The target is a polymerase nucleotidyl transferase domain-containing protein from Alphaproteobacteria, possibly just one domain of it. The site is a largely helical surface where exposed aliphatic side chains lie among arginines and acidic residues. All the structures and binding outcomes here come from computation, and none has been measured.

Target sequence: MAETATSDLLEKVLDTLRRSQSDLRREGIVHAAVFGSVARRQERPDSDIDLLVDVDQQASTIDLLDIIRLERLLSRELGRPVELTVRDRLKPAFRAGVEREAVRAY

The starting binder is a nanobody, numbered sequentially along its chain: QVQLQESGGGLVQPGGSLRLSCAASGSISSSNDMGWYRQAPGKQREPVAISLSDGSTYYAEPVKGRFTISRDNAQNKVYLQMNSLKPEDTAVYYCWLDLGRLFDESWGQGTQVTVSS

In silico complex, binder last:
């Protein structure tokens, strides 16, 4: 409807992640947070949603196709492209900046 | 609501080929993503190939160049052509369908593929 109006995208994303926590944990995603322009509340109408996730190292190695599948599922739910970034795969220098701005869903 | 039925599995020698087929019952549209996963004994289920609704395809690294996913939206089917099969491809292969809602997915019962001399 008027999803592009003045709605609070950050809160929508956080709510979606929290509602989906059990399913996401079953996929091996033990923590999830929002970073980037959405976390700063500076997103443009065409901005992607950037998510920072921690994965369960004991359960399995999450594969690129798993990431693509999860991005597609979340993108359809949220109505715009979602990009999943695994915390441990970030370079240490870049990680500090992302972590400083990240807003945790769980 | 949507039920998936795999077929085409079997026993094949290394270097052989198989074509897996997955038929969907119920309402499926060109807007659904589909794909194949597999699970070998004692291992976790892993993705094999995904066919997105926009026509894009993606393959797991161990199968690139050997497997080809295709779909027939008019018949509600997805296929996996498996060439140059190796013993490490031995697994139960599952068809997967995204139903359009978050974590609203359908999975088939699986078809056994065994690659052995």

From the binder's framework, Pro47 rests on target Asp63, Leu65 and Asp66, while Tyr37 hydrogen-bonds to target Asp66 and Arg69. CDR2 covers target Leu65, Ile68 and Arg72, and CDR3 lies over target Leu73. Binder Asp33, Asp98 and Glu105 form salt bridges with target Arg72, Arg76 and Arg69, respectively. Every replacement is in the binder, and each mutant is compared with the template, the best design up to that point.

Following Ser53→Trp in CDR2, with Arg101→Val and Phe103→Gln in CDR3, predicted affinity decreases sharply from that of the template. In the template, Ser53 hydrogen-bonds to target Arg72, Arg101 grazes target Leu73, and Phe103 lies against target Asp23, Leu24, Glu27, Leu70 and Leu73. The mutant cannot be placed reliably, so its new contacts are unknown and no single replacement can be blamed.

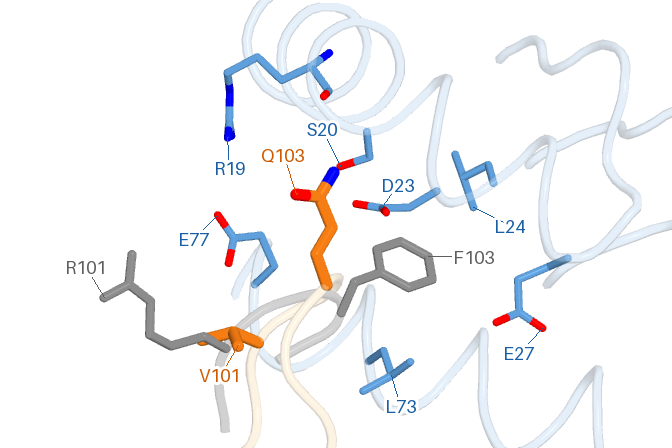
Phe103→Gln and Arg101→Val near target Asp23, Leu24, Glu27 and Leu73, with old side chains gray, new ones orange and target residues blue. Each close-up shows one of several predicted models, with close polar atoms joined by dashes; the text follows the consensus of the predictions, so the two can differ.

If Asp33→Gly in CDR1 is tested with Leu52→Ile and Tyr58→Val in CDR2, the mutant is predicted to come out far behind the template. No convincing pose emerges. Glycine cannot keep the salt bridge to target Arg72, isoleucine reshapes the side chain lying against that arginine, and valine offers target Leu65 and Ile68 much less surface than a ring. Any of these could matter.

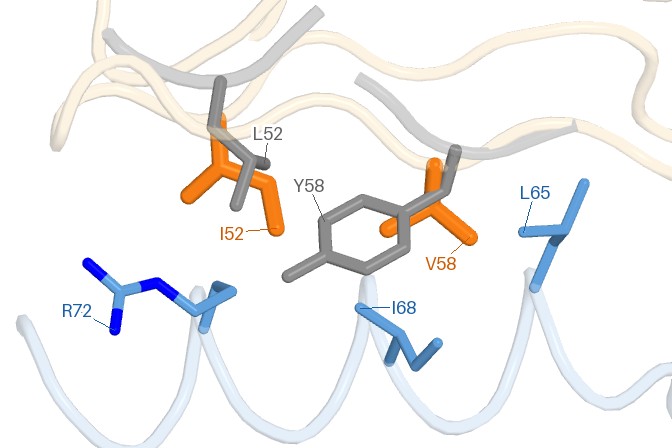
Tyr58→Val and Leu52→Ile beside target Leu65, Ile68 and Arg72.

Given Asp98→Ile and Leu102→Pro in CDR3, modelled binding rises substantially. Position 98 trades a salt bridge with target Arg76 for packing against Arg72, Leu73 and Arg76. Arginine has a long aliphatic stem, and two such stems beside a leucine plausibly make a good seat for isoleucine. Pro102 keeps only the leucine's contact with target Glu77. Binder Ile50 also reaches target Ile68, and binder Glu105 is no longer near the like charge of target Glu27. Both replacements enter the template.

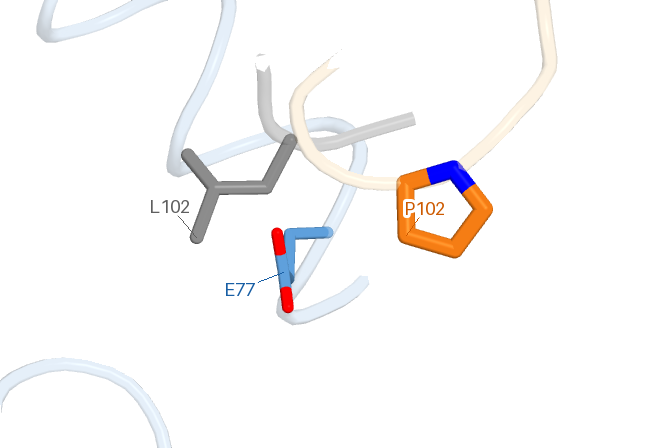
Leu102→Pro beside target Glu77.

If the binder undergoes Tyr58→Val and Ile98→Phe, its complex is predicted to form much less readily. Its position on the target becomes uncertain. Valine may leave target Leu65 and Ile68 poorly covered, or phenylalanine may be too bulky for the space among target Arg72, Leu73 and Arg76.

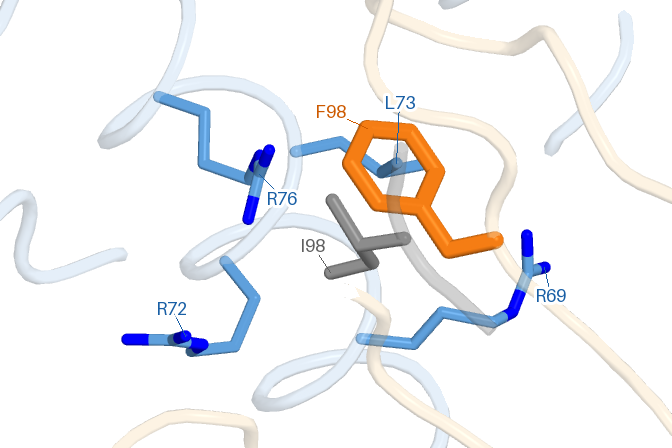
Ile98→Phe among target Arg69, Arg72, Leu73 and Arg76.

Given Ile98→Asn and Glu105→Tyr in CDR3, the mutant is expected to fall short of the template in binding. Asn98 hydrogen-bonds to target Arg76 but gives up the isoleucine's packing. Tyr105 still lies against target Arg69 and Leu73, with a hydrogen bond to the arginine in place of a salt bridge. A new bridge from binder Asp54 to target Arg72 apparently does not compensate.

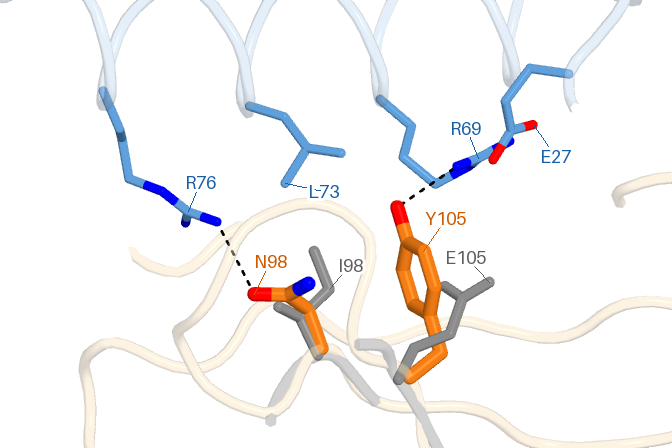
Glu105→Tyr and Ile98→Asn with target Glu27, Arg69, Leu73 and Arg76.

With Tyr59→His in CDR2 and Arg101→Pro and Phe103→Gly in CDR3, computed affinity increases. The contacts do not explain why. His59 only brushes target Leu65, as the tyrosine did, and Pro101 skims target Arg76 where the arginine had no stable partner. Gly103 abandons packing on target Asp23 and Leu73 and a backbone hydrogen bond to Glu77. Perhaps the loop's shape is better, or it helps to shed a positive charge near an arginine-rich surface. All three are carried forward.

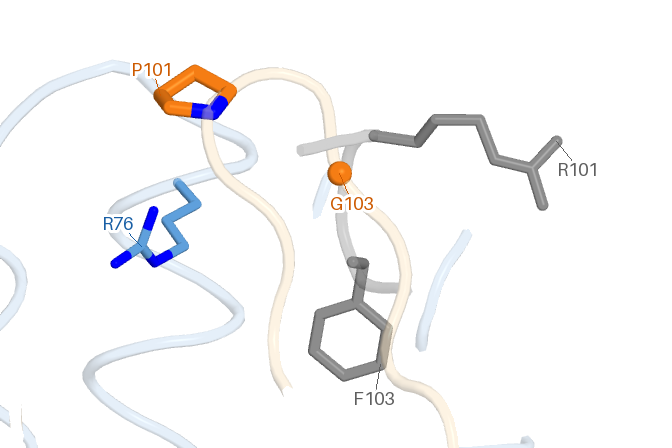
Phe103→Gly and Arg101→Pro, shown with target Arg76.

Combining Asp33→Trp, Leu52→Gln and Tyr58→Trp should put the mutant far behind the template in predicted binding. It has no well-defined pose. In the template, Asp33 now bridges both target Arg72 and Arg76, which tryptophan cannot do. Glutamine also makes a hydrophobic contact with target Ile68 and Arg72 polar, and the larger ring at 58 may fit poorly over target Leu65.

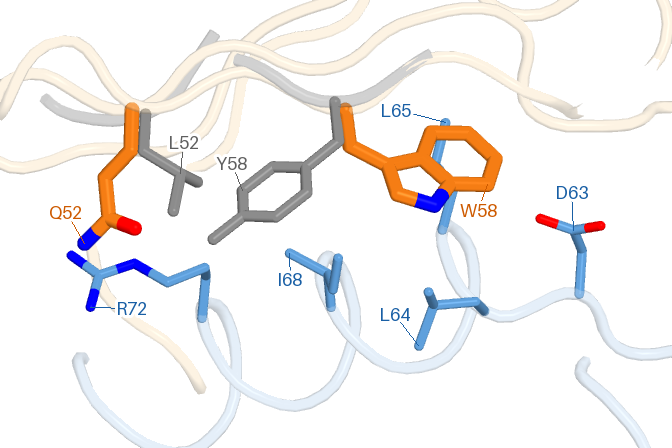
Tyr58→Trp and Leu52→Gln near target Leu65, Ile68 and Arg72.

Predicted binding drops steeply with Asp33→Leu, Ser53→Thr and Ile98→Leu, and the model finds no dependable placement. Ser53 is only in marginal contact with target Arg72 and Arg76, and leucine at 98 preserves hydrophobicity, though with different branching. Losing both salt bridges from Asp33 is the likeliest cause, but it is not isolated.

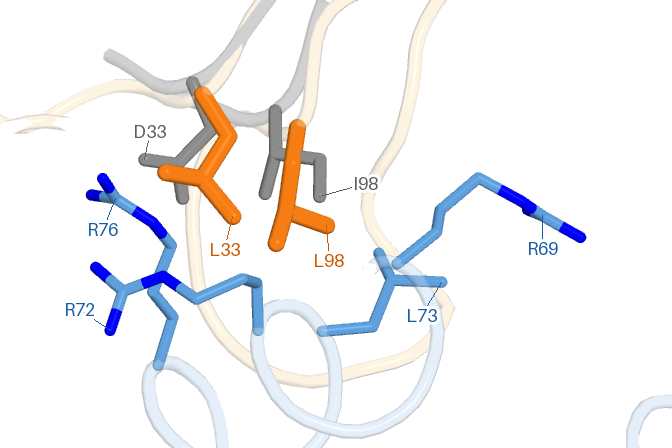
Ile98→Leu and Asp33→Leu facing target Arg69, Arg72, Leu73 and Arg76.

With Ser53→Leu, Tyr58→Phe and Leu99→Val, the complex is predicted to form about as readily as before. Phe58 covers target Leu65 and Ile68 just as tyrosine does, suggesting that the hydroxyl is dispensable. Leu53 stays peripheral. Position 99 in CDR3 loses its backbone hydrogen bond to target Arg76, while binder Gly103 gains one to target Glu77. The template is unchanged.

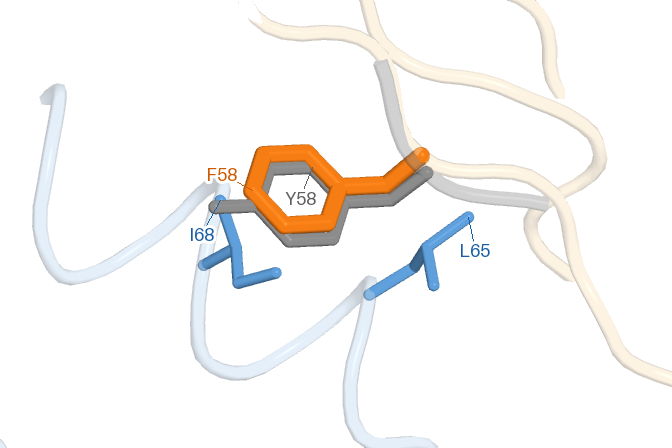
Tyr58→Phe against target Leu65 and Ile68.

Given Ile50→Val in CDR2 and Pro101→Glu in CDR3, the mutant is expected to bind far less well than the template. No trustworthy pose results. Valine shortens a side chain that rests on target Leu65 and Ile68. Glutamate might seem suited to nearby target Arg76, but it also removes proline's restraint on the loop. The two effects cannot be separated.

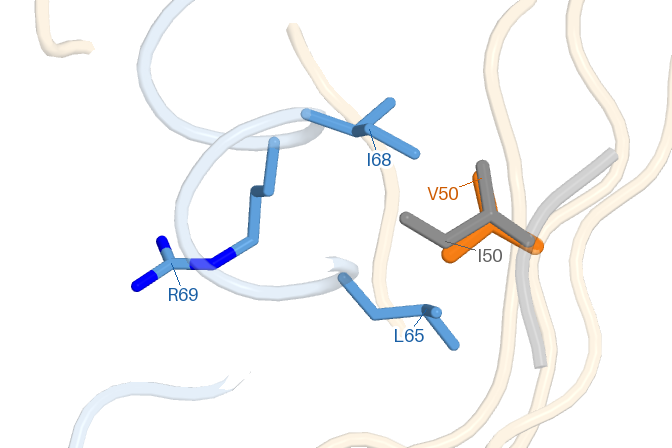
Ile50→Val near target Leu65, Ile68 and Arg69.

After Leu52→Phe and Gly100→Ala, modelled affinity decreases greatly, and the binder's placement is unresolved. A ring may crowd target Ile68 and Arg72, where leucine fits. Gly100 in CDR3 makes only glancing contact with target Arg76, but it could need a backbone conformation that alanine disfavors.

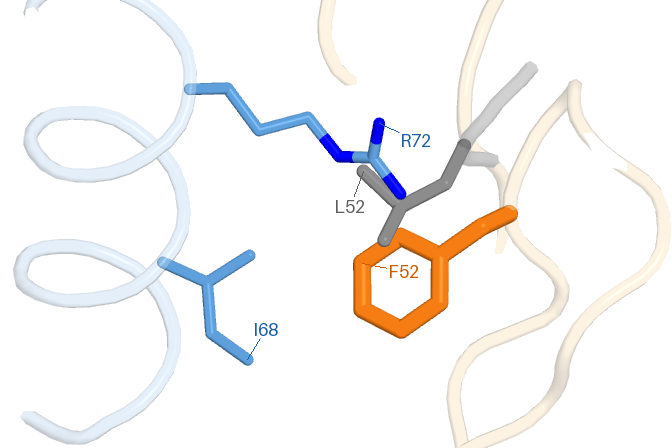
Leu52→Phe beside target Ile68 and Arg72.

A mutant carrying Ser31→Gly in CDR1 and Glu105→Asp is predicted to come out behind the template. Position 31 loses its backbone hydrogen bond to target Arg76, and binder Asp33 loses its salt bridge to the same residue. Asp105 retains the bridge to target Arg69 and the packing on Leu73. Although small contacts appear elsewhere, the looser hold on Arg76 seems the more probable explanation.

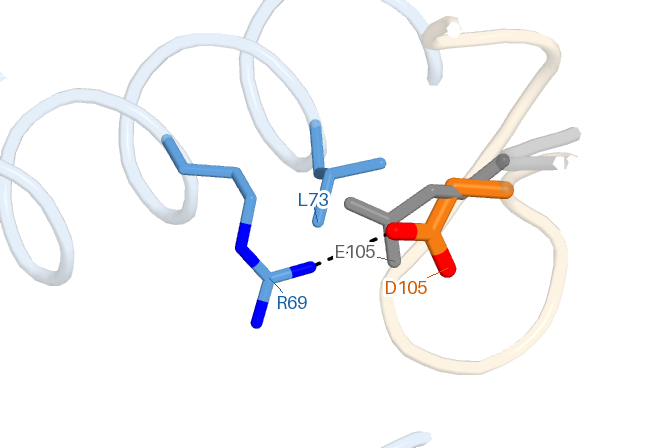
Glu105→Asp with target Arg69 and Leu73.

Given Ser31→Asp, Leu99→Trp and Asp104→Gly, computed binding rises. Asp31 keeps the backbone hydrogen bond to target Arg76 and adds a salt bridge, placing a second carboxylate by that guanidinium. Trp99 only skims Arg76, and binder Gly100 takes over the backbone hydrogen bond from position 99. Position 104 has no persistent contact either way, and binder Ile98 slips off target Arg72. The added charge pair is an attractive explanation, though the three replacements are not tested separately. Together they make the new template.

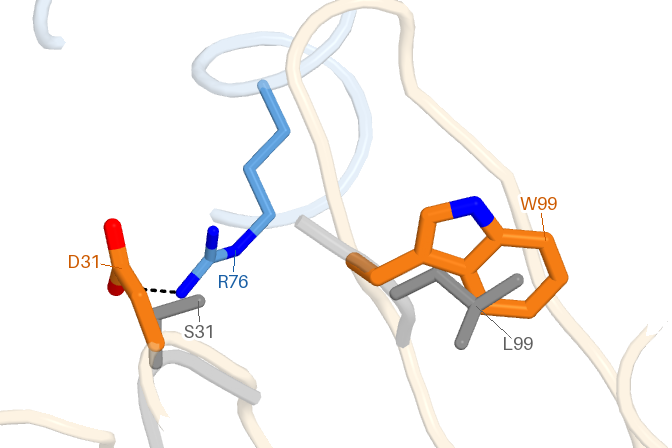
Ser31→Asp and Leu99→Trp around target Arg76.

If the binder takes on Leu52→Gly, Gly100→Pro and Glu105→Leu, the modelled complex forms less readily. Gly52 scarcely reaches target Arg72. Proline, which has no amide hydrogen, does not keep glycine's backbone bond to target Arg76, and binder Asp31 loses its bridge there too. Leu105 packs on target Leu73 but cannot pair with Arg69. New interactions of binder Asp54, Ser56 and Ile98 with target Arg72 appear insufficient to offset this.

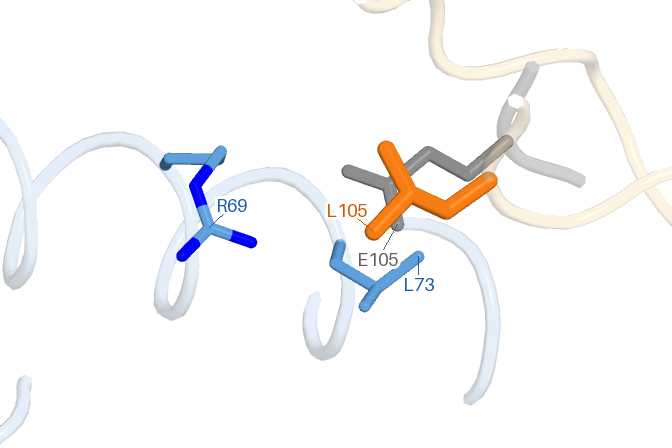
Glu105→Leu next to target Arg69 and Leu73.

With Ser53→Gly, Ile98→Asn and Gly103→Leu, the mutant is expected to bind less well than the template. Gly53 loses a faint contact, Asn98 still lies against target Leu73 and Arg76, and Leu103 adds packing on target Leu73 and Leu74 and a backbone hydrogen bond to Glu77. However, target Arg76 loses both the Asp31 bridge and the Gly100 hydrogen bond, and binder Glu105 approaches target Glu27. Those changes may outweigh the extra packing.

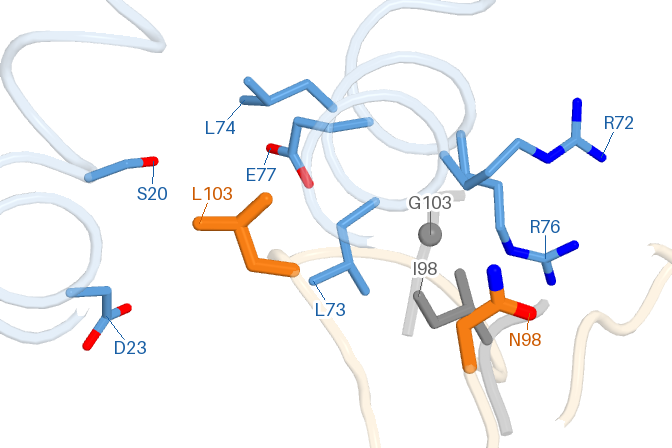
Ile98→Asn and Gly103→Leu near target Leu73, Leu74, Arg76 and Glu77.

Following Asp33→Gln, Ile50→Val and His59→Trp, predicted affinity decreases markedly, with no credible pose. Glutamine can hydrogen-bond but lacks the charge that pairs with target Arg72 and Arg76. Valine again trims the cover over target Leu65 and Ile68, and tryptophan adds bulk where histidine merely brushes Leu65. The first two are the stronger suspects.

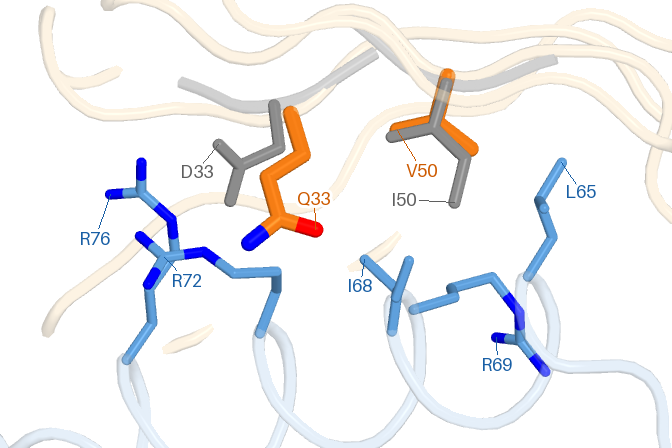
Asp33→Gln and Ile50→Val with target Leu65, Ile68, Arg72 and Arg76.

If Asp31→Thr, Pro101→Leu and Gly103→Asn are tested, predicted binding should come out behind the template's. Thr31 keeps the backbone hydrogen bond to target Arg76 but not the salt bridge, and binder Gly100 loses its bond there as well. Leu101 has no lasting contact, while Asn103 settles against target Glu77. Once more, weaker predicted binding accompanies a reduced hold on Arg76.

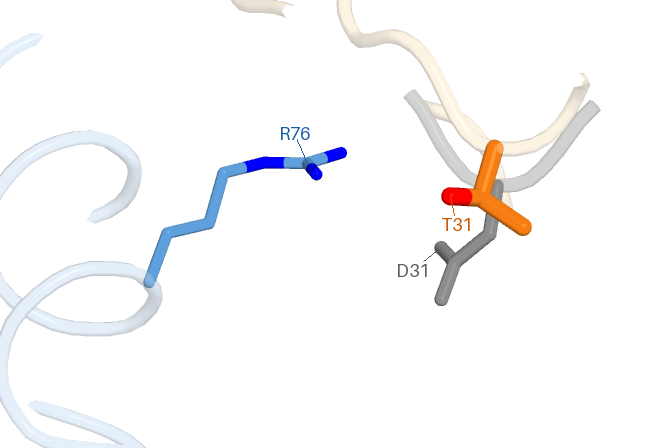
Asp31→Thr beside target Arg76.

The best design overall therefore carries Ser31→Asp, Tyr59→His, Asp98→Ile, Leu99→Trp, Arg101→Pro, Leu102→Pro, Phe103→Gly and Asp104→Gly. It is predicted to bind far better than the starting nanobody, and its interface is modelled with confidence.

Final sequence: QVQLQESGGGLVQPGGSLRLSCAASGSISSDNDMGWYRQAPGKQREPVAISLSDGSTYHAEPVKGRFTISRDNAQNKVYLQMNSLKPEDTAVYYCWLIWGPPGGESWGQGTQVTVSS

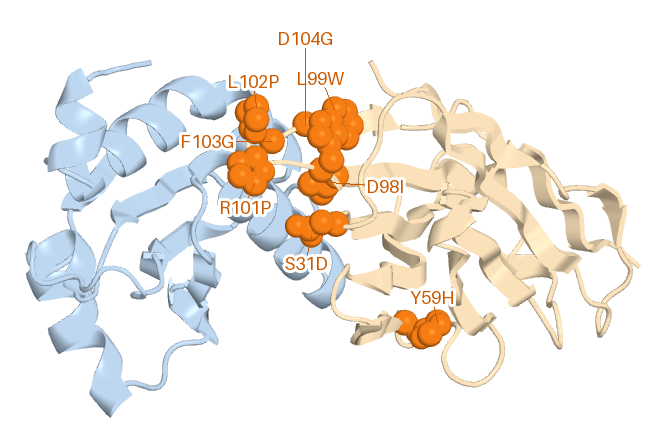
The whole final complex, with the target pale blue, the binder pale orange and side chains that differ from the start as orange spheres.

The predictions favor a binder that meets this target's arginines with both charge and packing. That means aspartates at binder 31 and 33 for target Arg76 and Arg72, a glycine at 100 whose backbone bonds to Arg76, and isoleucine at 98 against target Leu73 and Arg76. Target Arg69 pairs with binder Glu105 and is surrounded by Tyr37, Trp96 and Trp107. Target Leu65 and Ile68 suit hydrophobic cover from Ile50 and a tyrosine or phenylalanine at 58, with Pro47 alongside and Leu52 on target Arg72. Binder Arg45 adds a salt bridge to target Glu27, though it also sits near the like charge of Arg69. At binder 101 to 104, prolines and glycines are favored despite contributing little contact.

The changes to avoid are removing the charge at 31 or 33, shortening Ile50, putting valine or tryptophan at 58, and replacing Leu52, Ile98, Gly100 or Glu105. Each appears only alongside other replacements, so these are patterns across mutants, not individual effects. Extra contacts at the edge of the site do not bring better predicted binding when the hold on target Arg76 loosens.